Biochemist: The target is a Dabb family protein from Streptomyces.

Target sequence: MIQHIVLLKLRPPYSPDEPPLQELERDTNRLQDAIPAIKEMRFGRNVTQRADAHDYALVALFSDEDALASYLDHPAHREVSARWAAVSDRAVADLYEAQSPHEEE

Starting minibinder: MSPEEQARIVAEFRRLRDLARRFAPQTPRVQQALDHIEQDLDAGEEIAPFVLLYLKHLIKRRIKGNPEARAEFERLFG

Computed backbone of the complex, before any changes:
């Protein structure tokens, strides 16, 4: 299992109050419906006020490196990722995870 | 992106900038966005299509109470 972690920091002047960013947020949340390789996904806005906090986090779970690669290359992901890249700086981490408790049996 | 597509996007940005200067000069969020995008261009960076879409929405919200500005926006950008 691979846990894919993305942090997004909006660059000035882009604001989540504007409709294009709100649409981008919705389309990001819909990736899990469009991309079969995603086992689990959470995406949301940061809720804390810290100097080192980003504005958004995405956490997604994949079976293996091939499943992660399939997600990264999927047209829906490429389109959403391109919009984020246009307005934000991102940091990525991928972690090996133990098998899901539901899969151990 | 092709140089031709980037040139088209830059030309469209400049038309948006000129419209905003004429009809929305007292709109700090619009003027800040225009300034940041101009700085990126001066640094040799490309304008992404989504940035142009974002700017169009930002301006449309600020001119919707001005029929002349709305008509000009529609004439230029559809």
């Amino acid at each position: 299992m691979i846990q894919h972690i993305v942090l997004l920091k909006l660059r000035p002047p882009y604001s989540p109050d504007e409709p294009p960013l709100q649409e981008l947020e919705r389309d990001t949340n819909r990736l899990q419906d469009a991309i079969p390789a995603i086992k689990e996904m959470r995406f949301g806005r940061n809720v804390t006020q810290r100097a080192d906090a980003h504005d958004y986090a995405l956490v997604a779970l994949f079976s293996d490196e091939d499943a992660l690669a399939s997600y990264l290359d999927h047209p829906a992901h490429r389109e959403v990722s391109a919009r984020w890249a246009a307005v934000s700086d991102r940091a990525v981490a991928d972690l090996y995870e133990a098998q899901s408790p539901h899969e151990e049996e | 992106m092709s140089p031709e597509e980037q040139a088209r996007i830059v030309a469209e940005f400049r038309r948006l900038r000129d419209l905003a200067r004429r009809f929305a000069p007292q709109t700090p969020r619009v003027q800040q966005a225009l300034d940041h995008i101009e700085q990126d261009l001066d640094a040799g960076e490309e304008i992404a299509p989504f940035v142009l879409l974002y700017l169009k929405h930002l301006i449309k919200r600020r001119i919707k109470g001005n029929p002349e500005a709305r008509a000009e926006f529609e004439r230029l950008f559809g």

None of these binders has been made or tested; structures and outcomes alike are computed.

In the binder, loop residue A48 just grazes the target's A86. Does the A48L variant enhance predicted binding?

Structural biologist: No, it greatly reduces predicted binding. Leucine rests against A86, but the binder's F50 loses that contact, and its V51 and R62 also lose partners. The extra bulk probably disturbs how the binder sits.

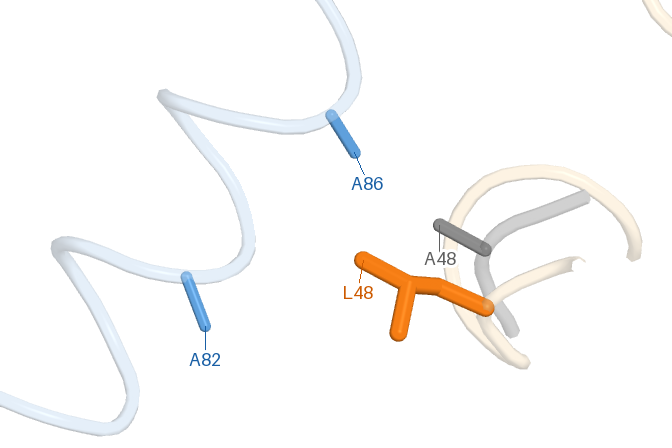
A48L near target A82 and A86, with the old side chain gray, the new one orange and target residues blue. Dashes in these pictures mark polar contacts in a single prediction; the text goes by what most predictions agree on, which may be fewer bonds.

Biochemist: The binder's R29, in helix 2, forms a salt bridge with target E18. Would R29H be expected to bind less well than the baseline?

Structural biologist: No, comparable binding is expected. Histidine makes no lasting target contact, but the binder's R61 and R62 still pair with E18, which may make this bridge dispensable.

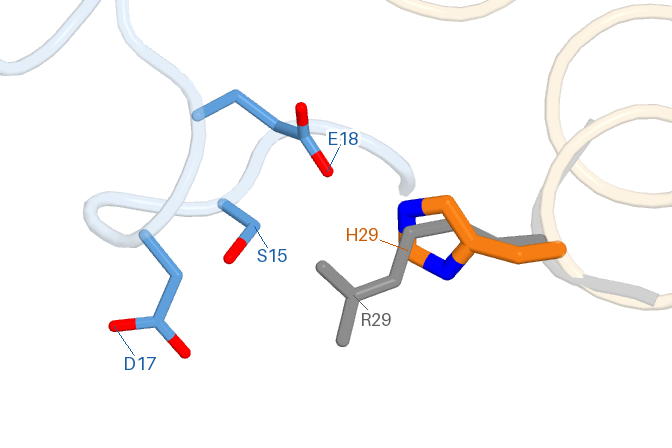
R29H with target S15, D17 and E18.

Biochemist: R61, in the binder's helix 3, pairs with target E18 and lies against P19. Does R61K favour binding or disfavour it?

Structural biologist: Neither, the predictions suggest. Lysine gives up P19 but retains the salt bridge, so a positive charge seems sufficient here.

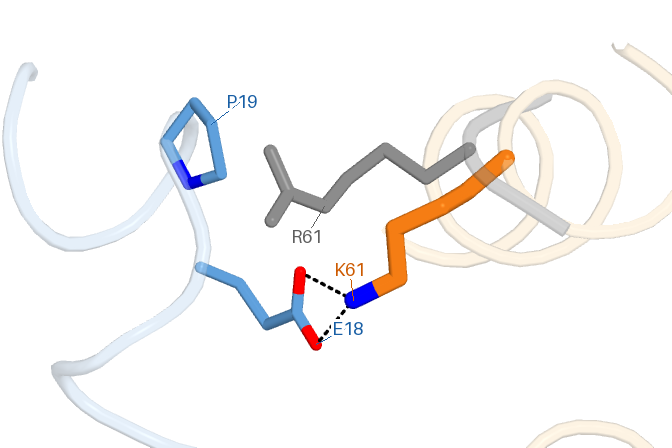
R61K with target E18 and P19.

Biochemist: The binder's Y54, in helix 3, touches target Y14, E18, P20 and L21 and hydrogen-bonds to the S15 backbone. Does Y54Q enhance modelled binding?

Structural biologist: No, predicted binding falls sharply. Glutamine reaches only Y14 and P20, and the hydrogen bond disappears. It probably cannot replace a ring that covers nonpolar surface while positioning a hydroxyl.

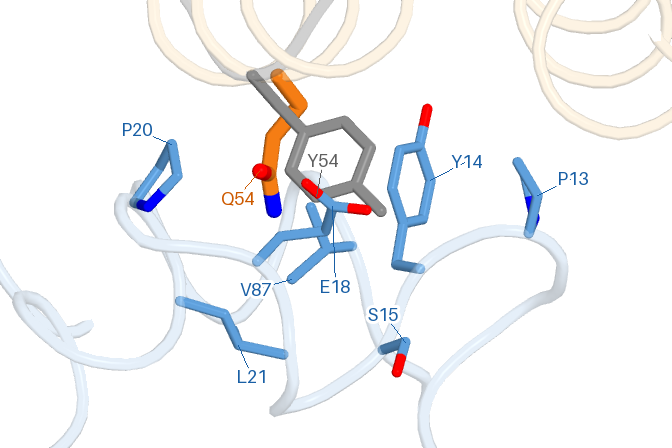
Y54Q with target Y14, S15, E18, P20 and L21.

Biochemist: H57, on the same binder helix, leans on target P20. Is weaker binding predicted for H57S?

Structural biologist: No, better binding is predicted, and this becomes the baseline. Serine still touches P20. A smaller residue may fit more comfortably, though the unchanged contacts don't explain the gain.

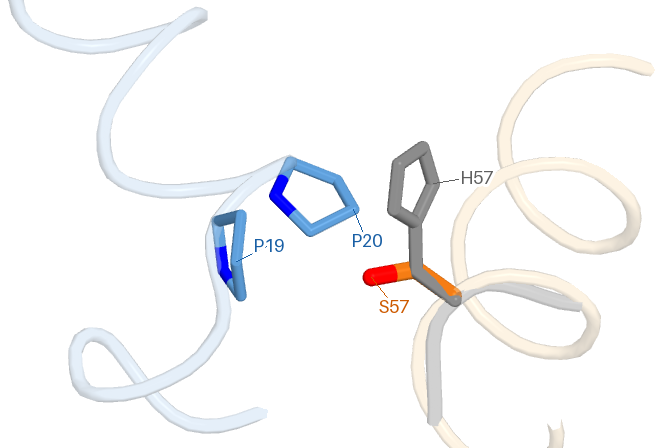
H57S with target P19 and P20.

Biochemist: The binder's F50, in helix 3, nestles among target P20, L21, L24, R83, A86 and V87. Its A48 skims A86, and its Y54 contacts the stretch from Y14 to L21. Does A48G/F50M/Y54E favour binding or disfavour it?

Structural biologist: It strongly disfavours predicted binding, and the binder can't be placed reliably. Removing both rings and putting a negative charge near target E18 could be costly, but this variant can't separate the changes.

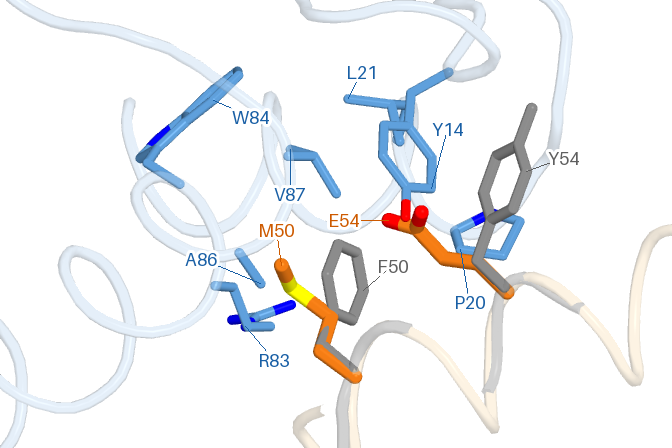
F50M and Y54E laid onto the earlier design's pose, with target Y14, P20, L21, R83, W84, A86 and V87.

Biochemist: D40, in the binder's helix 2, has no persistent contact with the target. Does D40L enhance computed binding?

Structural biologist: Yes, it enhances predicted binding and joins H57S in the baseline. Leucine doesn't engage the target either, but the binder's H36 trades target P12 for packing and a hydrogen bond with Y14. The benefit may be indirect, through how helix 2 settles.

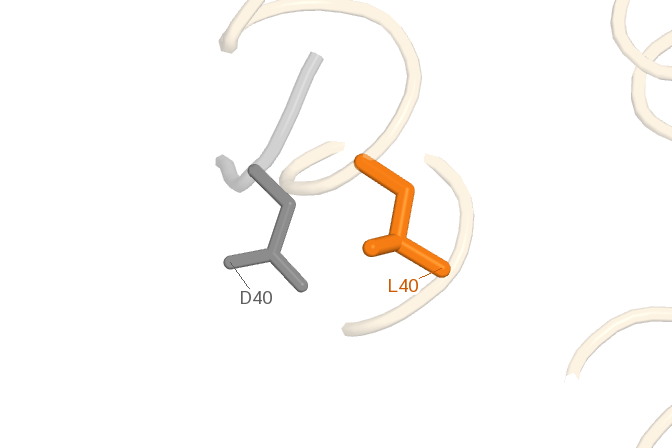
D40L, with no target residue close enough to draw.

Biochemist: The binder's V51, in helix 3, sits against target Y14. Would V51I be expected to bind less well?

Structural biologist: Yes, weaker binding is predicted. Isoleucine keeps Y14 and adds target A86, so the contacts offer no clear reason for the loss.

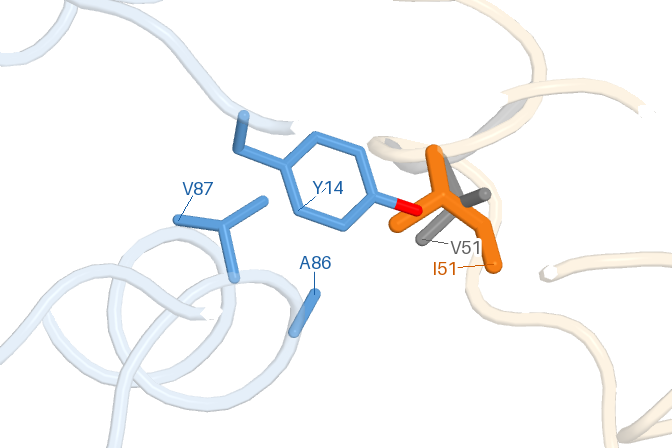
V51I with target Y14, A86 and V87.

Biochemist: Back in the binder's loop, A48 lightly brushes target A86. Does A48P favour binding or disfavour it?

Structural biologist: It disfavours it, by prediction. Proline presses on A86, while the binder's H36 loses target P13 and its L53 loses P20. A stiffer loop might shift both neighbouring helices.

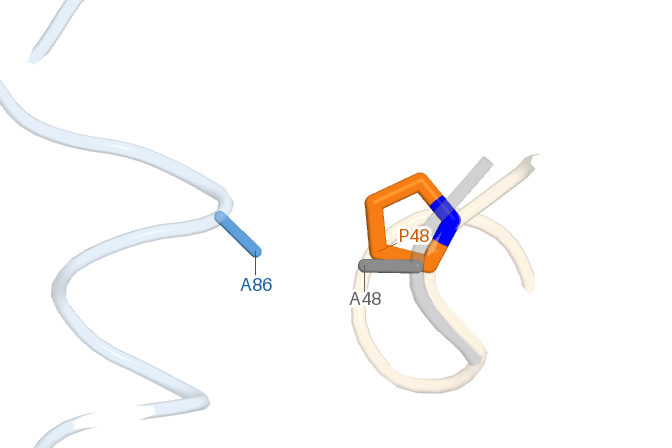
A48P with target A86.

Biochemist: The binder's F50 lies between the target helices bearing L21 and V87. Does F50M alone enhance predicted binding?

Structural biologist: No, modelled binding is much weaker. Methionine touches the same residues, but contacts shift elsewhere, including the loss of binder V51 against target Y14. A flat, rigid ring probably fills this hydrophobic patch better than a flexible chain.

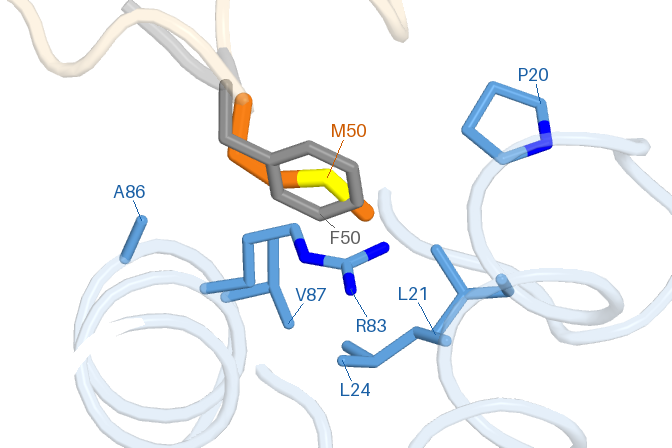
F50M with target P20, L21, L24, R83, A86 and V87.

Biochemist: In the binder's helix 2, Q32 grazes target P13, while H36 touches P13 and hydrogen-bonds to Y14. Its L58, in helix 3, meets target E18. Is Q32A/H36A/L58M predicted to bind less well?

Structural biologist: No, similar binding is expected, so the baseline stays. Both alanines touch P13, methionine keeps E18, and position 36 loses Y14. The binder's R29 gains a salt bridge with target D17, so gains and losses may cancel.

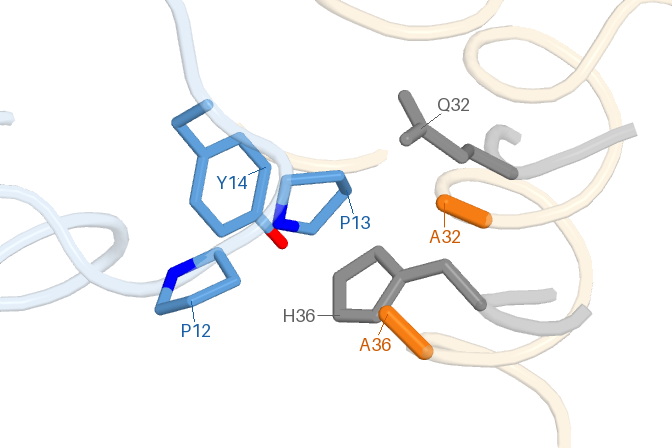
Q32A and H36A with target P12, P13 and Y14.

Biochemist: The binder's A48 still only skims target A86. Does A48Y enhance modelled binding?

Structural biologist: No, it reduces predicted binding severely. Tyrosine makes fuller contact with A86, as leucine and proline do, yet all three fare worse than alanine. There seems to be little room here.

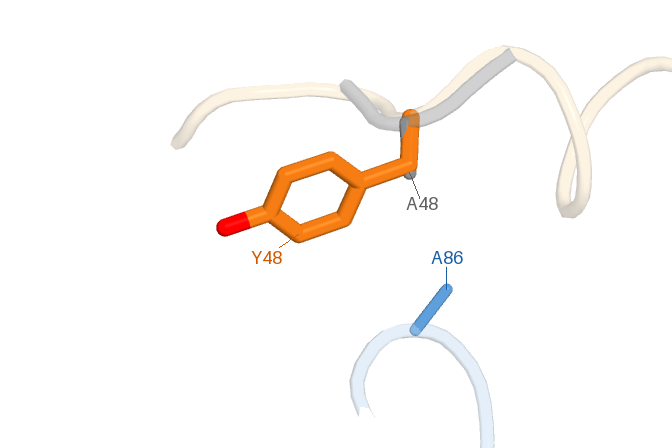
A48Y with target A86.

Biochemist: The binder's Q32 hardly reaches target P13. Is weaker binding expected from Q32F?

Structural biologist: Yes, weaker binding is predicted. Phenylalanine also only brushes P13, perhaps leaving a greasy ring exposed, though the contacts don't establish a cause.

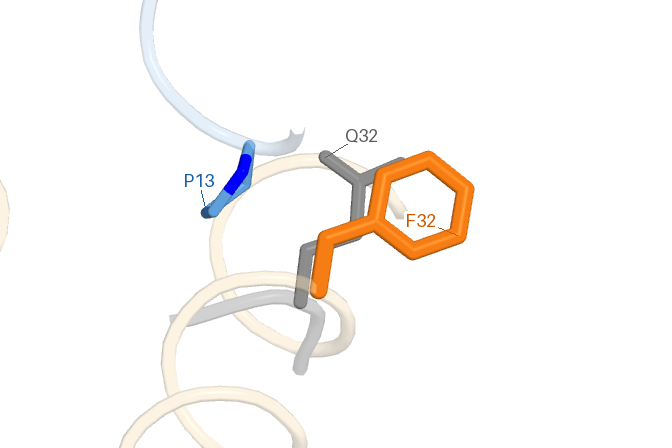
Q32F with target P13.

Biochemist: The binder's R61 bridges to target E18 and touches P19. Does R61N favour binding or disfavour it?

Structural biologist: It disfavours computed binding. Short, neutral asparagine loses the bridge and scarcely meets P19. Since lysine is tolerated, charge and reach are probably what count.

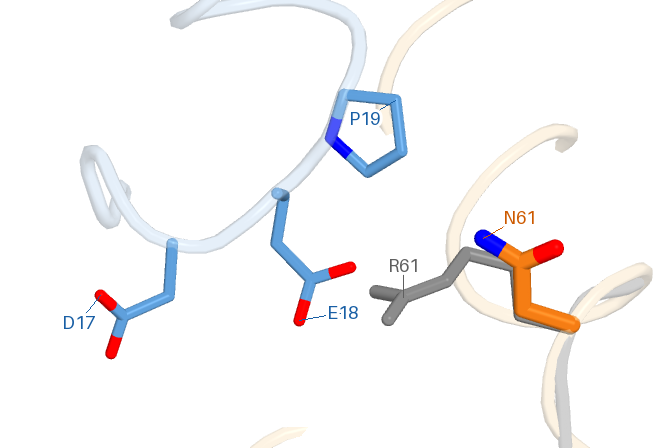
R61N with target D17, E18 and P19.

Biochemist: Along the binder's helix 3, V51 touches target Y14, L55 has no stable target partner, and L58 touches E18. Does V51E/L55M/L58M enhance computed binding?

Structural biologist: Yes, predicted binding improves, and all three enter the baseline. The binder's E51 hydrogen-bonds to target Y14 and lies against it and A86; its M55 reaches P13 and Y14, and its M58 keeps E18. Binder R29 also bridges to target D17, and A48 settles against A86. Enclosing Y14 more fully may help, but no single change can take the credit.

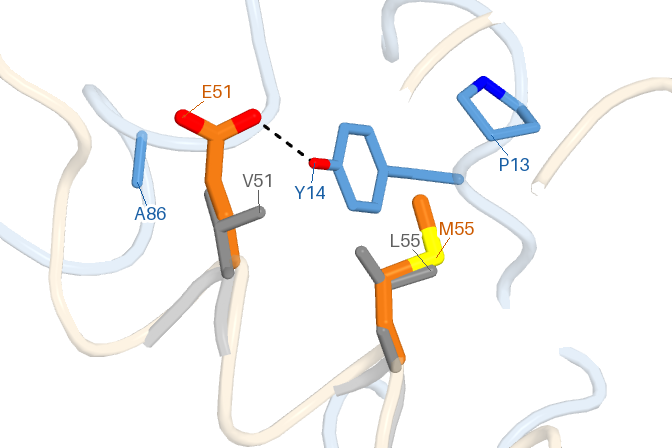
V51E and L55M with target P13, Y14 and A86.

Biochemist: The binder's Q32 now rests on target P13, its H36 touches P13 and hydrogen-bonds to Y14, and its S57 meets P20. Would Q32K/H36W/S57Q be expected to bind less well?

Structural biologist: Yes, weaker binding is expected. Those contacts all survive, and tryptophan adds target R11 and P12, so the loss has no obvious source. Enlarging position 57 might undo serine's benefit, but that change isn't isolated.

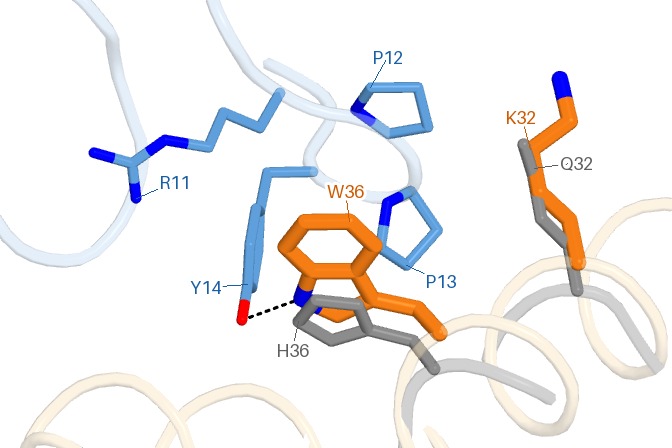
Q32K and H36W with target R11, P12, P13 and Y14.

Biochemist: Which design is best overall?

Structural biologist: The one carrying D40L/V51E/L55M/H57S/L58M. It is predicted to bind far better than the start, with a confidently modelled interface.

Its sequence: MSPEEQARIVAEFRRLRDLARRFAPQTPRVQQALDHIEQLLDAGEEIAPFELLYMKSMIKRRIKGNPEARAEFERLFG

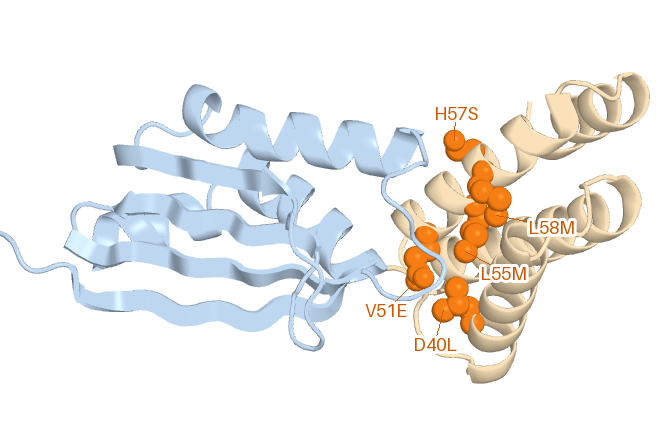
The final complex, with the target pale blue, the binder pale orange and side chains that differ from the start as orange spheres.

Biochemist: What does this target want from a binder?

Structural biologist: The predictions favour two aromatic anchors on the binder: F50 in the patch around target L21, L24 and V87, and Y54 across target Y14, P20 and L21, bonded to the S15 backbone. They also favour a long, positive side chain at binder position 61 facing target E18, whereas the bridge from position 29 appears optional.

Around target P13 and Y14, they favour the binder's E51 and M55, as a set with M58. Elsewhere on the binder, they prefer alanine at 48, serine at 57 and leucine at 40, just off the interface.

They argue against replacing either anchor, putting bulk or proline at 48, and using asparagine at 61, isoleucine at 51 or phenylalanine at 32. Touching more of the target does not by itself mean better predicted binding.